# Replacements in an antibody Fv against molybdopterin adenylyltransferase

The target is molybdopterin adenylyltransferase from Methanobrevibacter: MKSKTTIEHQKMSSNDITCGVITLSDSRKSKKVDLSGQYMAEEIEARYTLKSRSLIPDEKEDLINTIETMIDDDIDVILTTGGTGLDSRDITVETVESLFEKKLDGFGEMFRAKSYDEIGAAALLSRATAGIYKKTVIFSMPGSPNAVKTAFNIIIDELPHFVHHVKK

The starting Fv, with heavy (H:) and light (L:) chains each numbered sequentially: VH: EVQLVQSGAEVKKPGSSVKVSCKASGGTFRNLRASWVRQAPGQGLEWMGVINIVFEAENYAQKFQGRVTITADESTSTAYMELSSLRSEDTAVYYCARLLRLPGTGVLDYWGQGTLVTVSS VL: NFMLTQPHSVSESPGKTVTISCTRSSGSITSDGVQWYQQRPGSAPTTVIYENNKRPSGVPDRFSGSIDSSSNSASLTISGLKTEDEADYYCQSFDIDTFSLVFGGGTKLTVL

In silico complex, binder last:
Amino acid sequence: MKSKTTIEHQKMSSNDITCGVITLSDSRKSKKVDLSGQYMAEEIEARYTLKSRSLIPDEKEDLINTIETMIDDDIDVILTTGGTGLDSRDITVETVESLFEKKLDGFGEMFRAKSYDEIGAAALLSRATAGIYKKTVIFSMPGSPNAVKTAFNIIIDELPHFVHHVKK
Amino acid sequence: EVQLVQSGAEVKKPGSSVKVSCKASGGTFRNLRASWVRQAPGQGLEWMGVINIVFEAENYAQKFQGRVTITADESTSTAYMELSSLRSEDTAVYYCARLLRLPGTGVLDYWGQGTLVTVSS
Amino acid sequence: NFMLTQPHSVSESPGKTVTISCTRSSGSITSDGVQWYQQRPGSAPTTVIYENNKRPSGVPDRFSGSIDSSSNSASLTISGLKTEDEADYYCQSFDIDTFSLVFGGGTKLTVL
Repeated sequence: MKSKTTIEHQKMSSNDITCGVITLSDSRKSKKVDLSGQYMAEEIEARYTLKSRSLIPDEKEDLINTIETMIDDDIDVILTTGGTGLDSRDITVETVESLFEKKLDGFGEMFRAKSYDEIGAAALLSRATAGIYKKTVIFSMPGSPNAVKTAFNIIIDELPHFVHHVKK
Repeated sequence: EVQLVQSGAEVKKPGSSVKVSCKASGGTFRNLRASWVRQAPGQGLEWMGVINIVFEAENYAQKFQGRVTITADESTSTAYMELSSLRSEDTAVYYCARLLRLPGTGVLDYWGQGTLVTVSS
Repeated sequence: NFMLTQPHSVSESPGKTVTISCTRSSGSITSDGVQWYQQRPGSAPTTVIYENNKRPSGVPDRFSGSIDSSSNSASLTISGLKTEDEADYYCQSFDIDTFSLVFGGGTKLTVL
């Protein structure tokens, strides 16, 4: 006798969490050409609840407004892709870090370590960051599909653990 | 359990279009990803494309880009595949199937019965 | 952006074991899970293996799947062959670069 209940009772990492995805790009004009955003949305939907997906320009005000809207919508995790380079238009890292109440330094460190294995010293140019803002966990990563895949290999299965620590 | 029921066989002339339907029953269509696969007589399976209704995302095989349109109607739990500018080599059985996403992959776990489309002059 | 190559046909006697290979042309076979489908004449395909080596409910345990990283291939193994196993078999993987499914060319299994 038995049981489907075994799967449900693995819930110290509840899959009830909700996520929001933000793509920052001046050049991508629709979700249909946003491969990184599509990858994020699809991998989240396979595991959790995707509640919102946005494509916005590389603008500080748009990013802050979108984050605040998602928080008001009770989204547990926000994942952003793009805007993390060193160009004057790359505002994501500085913007989200200005919001963080606590920074998760380990994410950026692990991301660059994994990127180094793939691309060597070019990983020094890769900026990724994570932190807590208004009980919401925010992960920001570079805009390429390969960068998103690298980041998701680090964090995707652990998102419920982060959410549960942040909420209580 | 989900069942996928497709529209009936069609005979078409070259240059025309065909629209095949695929209705899901035994569950909601809300989380379905409808994929389309065809098989020419004596040939292998050929993936055509997929729609994720919830996110309004469509992906098409490069071979069919520009000729295929995949749509869905959530209120009727029905997906559609339309193929335009038909040629004789488009004669095939067209299957709809549910794409079940799993971490790192995807599987076609429920298949419709297939729809024979014959293109002849 | 990759291809999956299968032998065109294989044959074996009832009660014996057959293995059908599926070799990936570029990138690693371990990047995405591999599925196997069985198709009998006149019927829609059905899943016999998913995620490399898992069986859907109702598939006999004489069907098994495996991955060999050194040859960059997946394999479907059918032991205790029965005449009802005579069918076409397709491997399938996922191409993350295009969000698309990739099928192998198919293998006709004949049980003599």

Nothing here is measured: all structures and outcomes are computed predictions.

Trial 1. L:Ile96Phe makes the modelled interaction weaker than in the starting design, which stays the baseline. The isoleucine, in CDR-L3, rests against target Tyr39. The variant cannot be placed reliably, so its contacts are unknown, but a rigid ring may be too bulky for this spot.

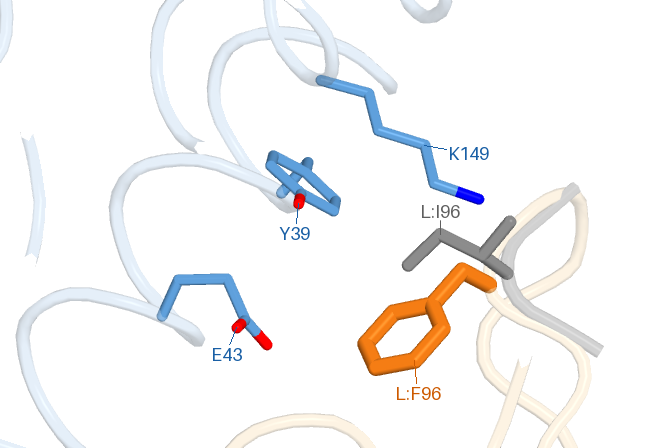
L:Ile96Phe laid onto the baseline pose near target Tyr39, Glu43 and Lys149, with the old side chain gray, the new one orange and target residues blue. Here and below, any dashes link polar atoms that lie close in one sampled model; only those that persist from model to model count as bonds in the text.

Trial 2. With H:Phe55Arg in CDR-H2, computed binding goes down, and the phenylalanine stays. Its ring lies against target Glu45 and Leu50, whereas the arginine's position is uncertain. Although arginine could in principle pair with the glutamate, the result suggests that nonpolar packing is worth more here.

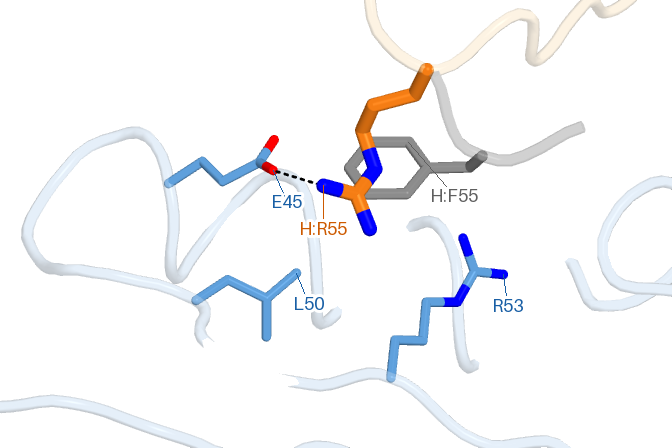
H:Phe55Arg beside target Glu45, Leu50 and Arg53.

Trial 3. L:Phe99Thr is predicted to be harmful and is dropped. This CDR-L3 ring covers Leu35, Gln38 and Tyr39 on a target helix. No dependable pose emerges for the variant, but a small, polar threonine probably cannot span the same surface.

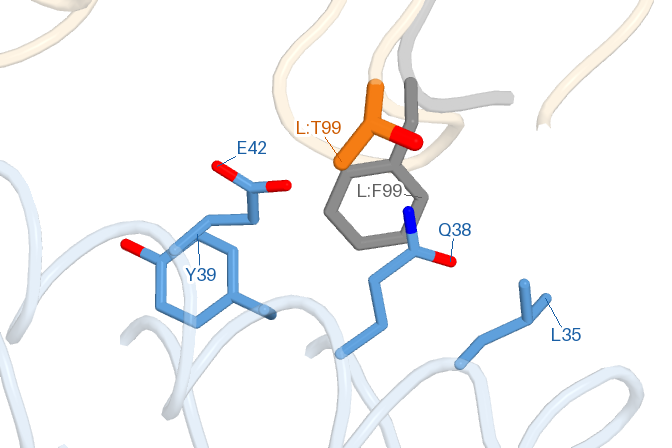
L:Phe99Thr laid onto the baseline pose, with target Leu35, Gln38, Tyr39 and Glu42.

Trial 4. H:Arg33Trp and H:Leu102Ala together weaken the modelled interaction, so neither is kept. H:Arg33 in CDR-H1 forms salt bridges with target Glu42 and Glu45, while H:Leu102 in CDR-H3 only grazes target Ala46. Removing a positive charge beside those glutamates is a plausible cause, though the variant's pose is uncertain and the replacements are not tested separately.

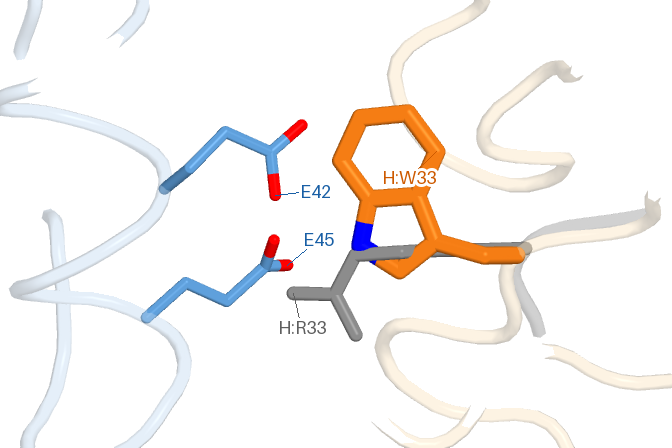
H:Arg33Trp laid onto the baseline pose, with target Glu42 and Glu45.

Trial 5. With H:Val54Lys, computed binding goes up, and the variant becomes the baseline. The CDR-H2 valine makes no lasting contact, but the longer, positive lysine forms a salt bridge with target Glu45. H:Arg33 gives up its own bridge to that glutamate, and H:Leu100 comes to lie against target Ile7. The gain may therefore reflect a better-placed charge, the added packing, or both.

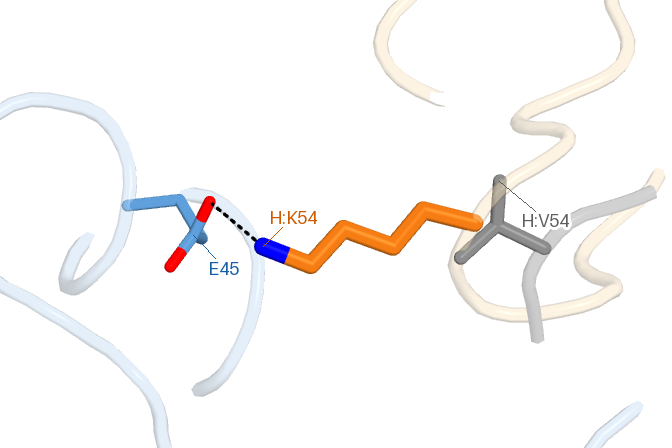
H:Val54Lys with target Glu45.

Trial 6. Combining H:Lys54His with H:Arg101Asn makes the modelled interaction much weaker, and the baseline stands. H:Lys54 pairs with target Glu45, and H:Arg101 in CDR-H3 bridges to target Glu42 and Glu43. The new contacts cannot be established, but histidine is mostly uncharged, asparagine is neutral, and both are shorter than what they replace. The acidic patch probably loses its partners, with each replacement's share of the damage unknown.

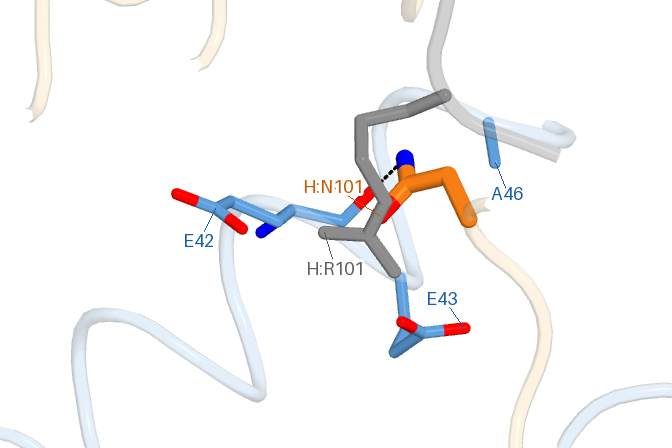
H:Arg101Asn with target Glu42, Glu43 and Ala46.

Trial 7. H:Gly104Lys in CDR-H3 leaves computed binding about level and is not adopted. The glycine's backbone hydrogen bond to target Glu43 gives way to a glancing contact between the lysine and target Arg47. Elsewhere, L:Ile96 gains packing against target Glu43, and L:Pro56 loses it against target Thr5. An extra positive charge seems to offer little when it finds no acidic partner.

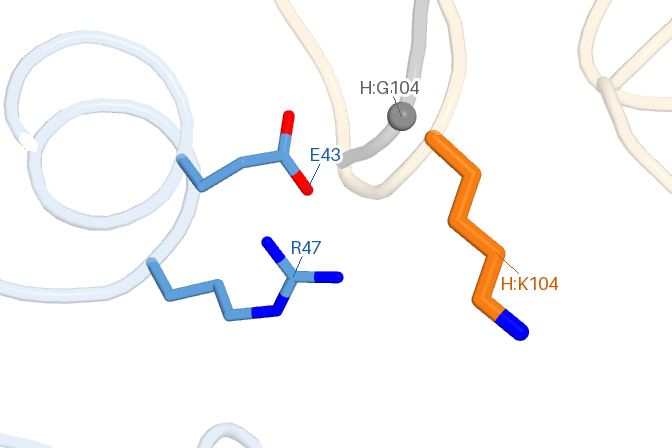
H:Gly104Lys with target Glu43 and Arg47.

Trial 8. L:Ser31Gln in CDR-L1 is predicted to be harmless but no help, so the serine stays. Both residues merely brush target Lys149, and the longer polar side chain apparently finds nothing more to hold.

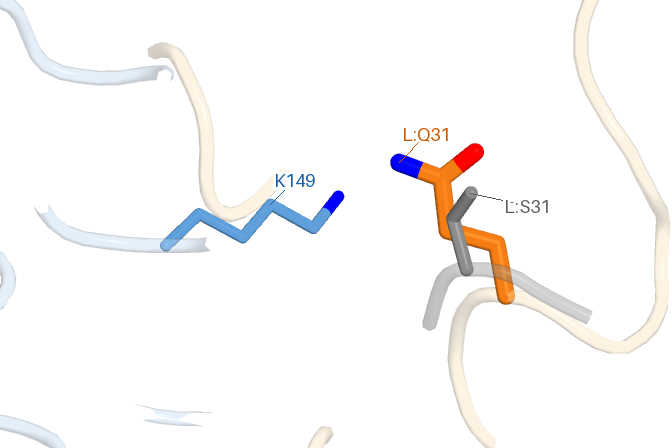
L:Ser31Gln beside target Lys149.

Trial 9. H:Ala57Phe strengthens the modelled interaction and joins the baseline. Where the CDR-H2 alanine hardly reaches target Gln38, the ring lies across target Lys32, Leu35 and Gln38. H:Phe55 also settles against that glutamine, while H:Asn59 loses its hydrogen bond to it. Covering the leucine and the carbon-rich stems of its polar neighbours probably outweighs the lost bond.

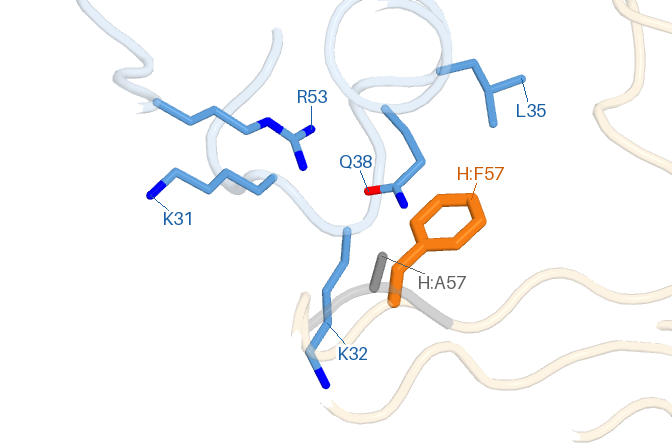
H:Ala57Phe with target Lys31, Lys32, Leu35, Gln38 and Arg53.

Trial 10. When H:Glu56Asp and H:Gly106Lys are made together, computed binding goes up sharply, and both are carried forward. In CDR-H2, the glutamate only skims target Lys32, whereas the shorter aspartate makes a salt bridge and a backbone hydrogen bond with it. In CDR-H3, the glycine has no stable contact, and the lysine bridges to target Glu42. Each new residue meets an opposite charge, so this trial alone cannot divide the credit.

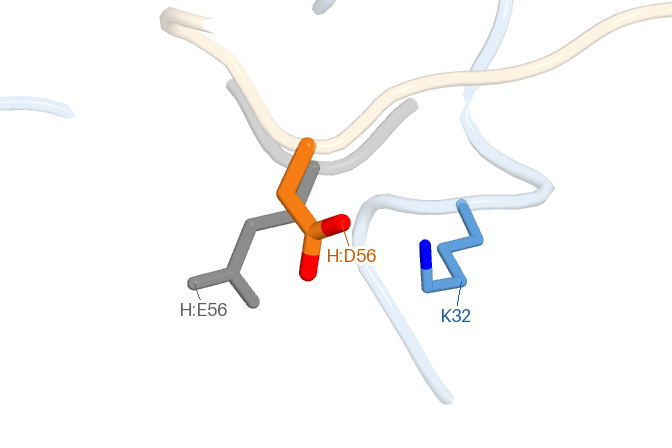
H:Glu56Asp with target Lys32.

Trial 11. L:Ser31Thr with L:Phe99Val is predicted to be very harmful, and both are discarded. The serine, which in this baseline has a backbone hydrogen bond to target Lys149, yields to a threonine that simply leans on it. The valine keeps target Leu35 and Tyr39 and adds Pro145, but loses Gln38 and Glu42. H:Phe57 also leaves target Lys32 and Leu35, as it and H:Arg33 gain packing against target Glu42. Together with trial 3, this suggests that the large L:Phe99 ring supports the surrounding interface, although the threonine may share the blame.

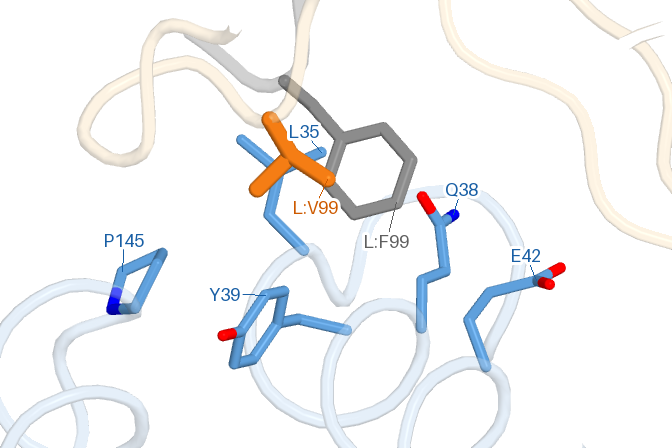
L:Phe99Val with target Leu35, Gln38, Tyr39, Glu42 and Pro145.

Trial 12. H:Asp56Glu and L:Asn52Asp leave the modelled interaction essentially unchanged, and the baseline is retained. Restoring the glutamate removes the salt bridge and hydrogen bond to target Lys32, while H:Pro103 gains contact with target Met12. Neither L:Asn52 nor L:Asp52, in CDR-L2, engages the target consistently. The lost bonds thus seem dispensable, which points to H:Lys106 as the main source of the gain in trial 10, unless the other changes here mask a loss.

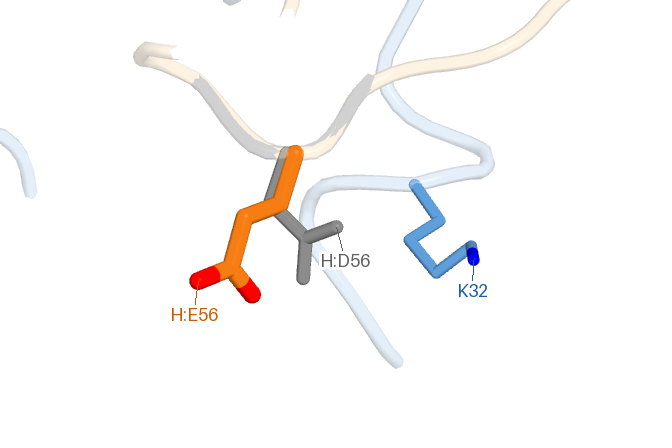
H:Asp56Glu with target Lys32.

Trial 13. After H:Leu100Phe in CDR-H3, computed binding holds steady, and the leucine is kept. The ring does not maintain the leucine's contact with target Ile7, and L:Phe94 loses its packing against target Tyr39. The contacts do not explain why these losses cost so little.

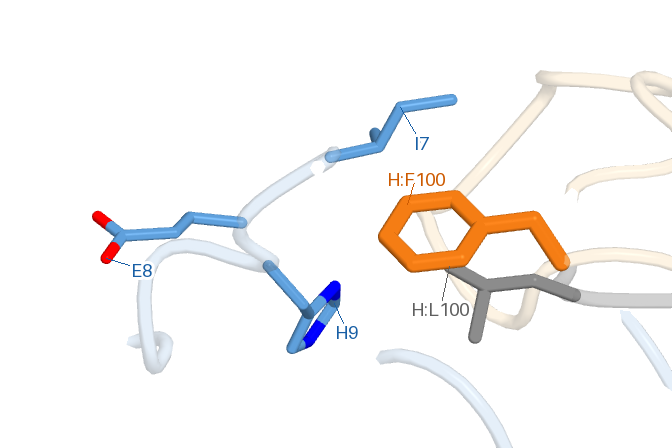
H:Leu100Phe with target Ile7, Glu8 and His9.

Trial 14. The pair H:Phe55Leu and L:Phe94Trp is predicted to be harmless, with no gain to carry forward. The leucine still meets target Ala41 and Glu42 but no longer reaches Gln38, Glu45 or Leu50. In CDR-L3, tryptophan rests on target Tyr39 as phenylalanine does. H:Arg101 trades packing against target Glu42 for a hydrogen bond to the backbone of target Glu45. Set beside trial 2, this suggests that nonpolar character matters more than the ring at H:55, though the tryptophan could be compensating.

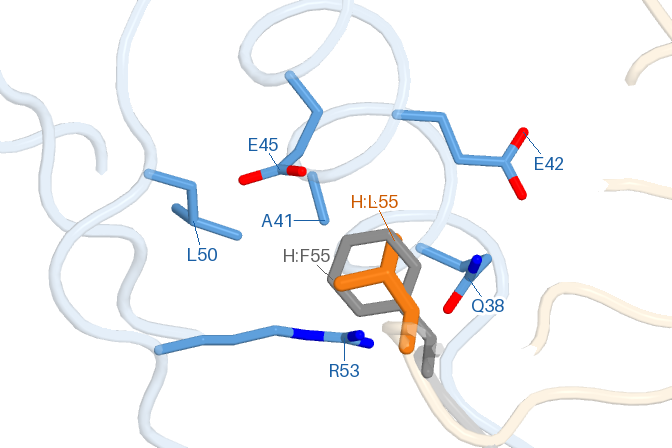
H:Phe55Leu with target Gln38, Ala41, Glu42, Glu45, Leu50 and Arg53.

The best design is the baseline from trial 10, carrying H:Val54Lys, H:Glu56Asp, H:Ala57Phe and H:Gly106Lys. Its modelled interaction is much stronger than that of the starting design, and its interface is predicted with confidence.

Its sequence: VH: EVQLVQSGAEVKKPGSSVKVSCKASGGTFRNLRASWVRQAPGQGLEWMGVINIKFDFENYAQKFQGRVTITADESTSTAYMELSSLRSEDTAVYYCARLLRLPGTKVLDYWGQGTLVTVSS VL: NFMLTQPHSVSESPGKTVTISCTRSSGSITSDGVQWYQQRPGSAPTTVIYENNKRPSGVPDRFSGSIDSSSNSASLTISGLKTEDEADYYCQSFDIDTFSLVFGGGTKLTVL

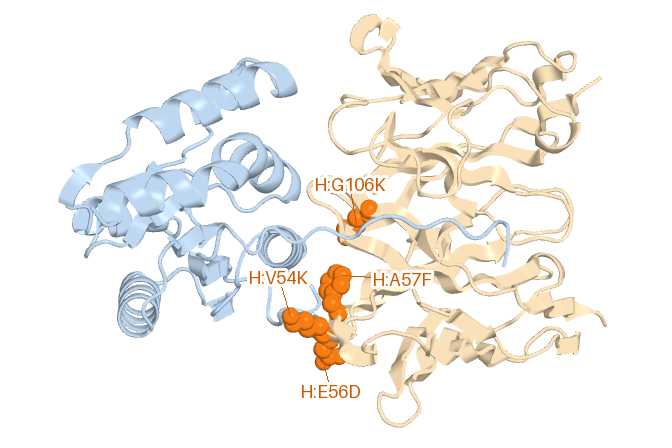
The whole final complex, with the target pale blue, the binder pale orange and the side chains that differ from the start as orange spheres.

Against this target, the predictions favor long, positive side chains that reach the acidic helix: H:Lys54 for target Glu45, H:Arg101 for target Glu43 and H:Lys106 for target Glu42. They also favor large rings at H:57 and L:99 over target Leu35 and Gln38, a nonpolar residue at H:55, and isoleucine over phenylalanine at L:96 beside target Tyr39.

Around this core, H:Asp56 and H:Glu58 pair with target Lys32, L:Asp32 pairs with target Lys149, and both chains pack against target Ile7. Of these contacts, those of H:Asp56 and H:Leu100 appear expendable. The predictions argue against stripping the positive charges that face the glutamates, shrinking L:Phe99 or putting arginine at H:55, and they reward an added lysine only where it finds an acidic partner.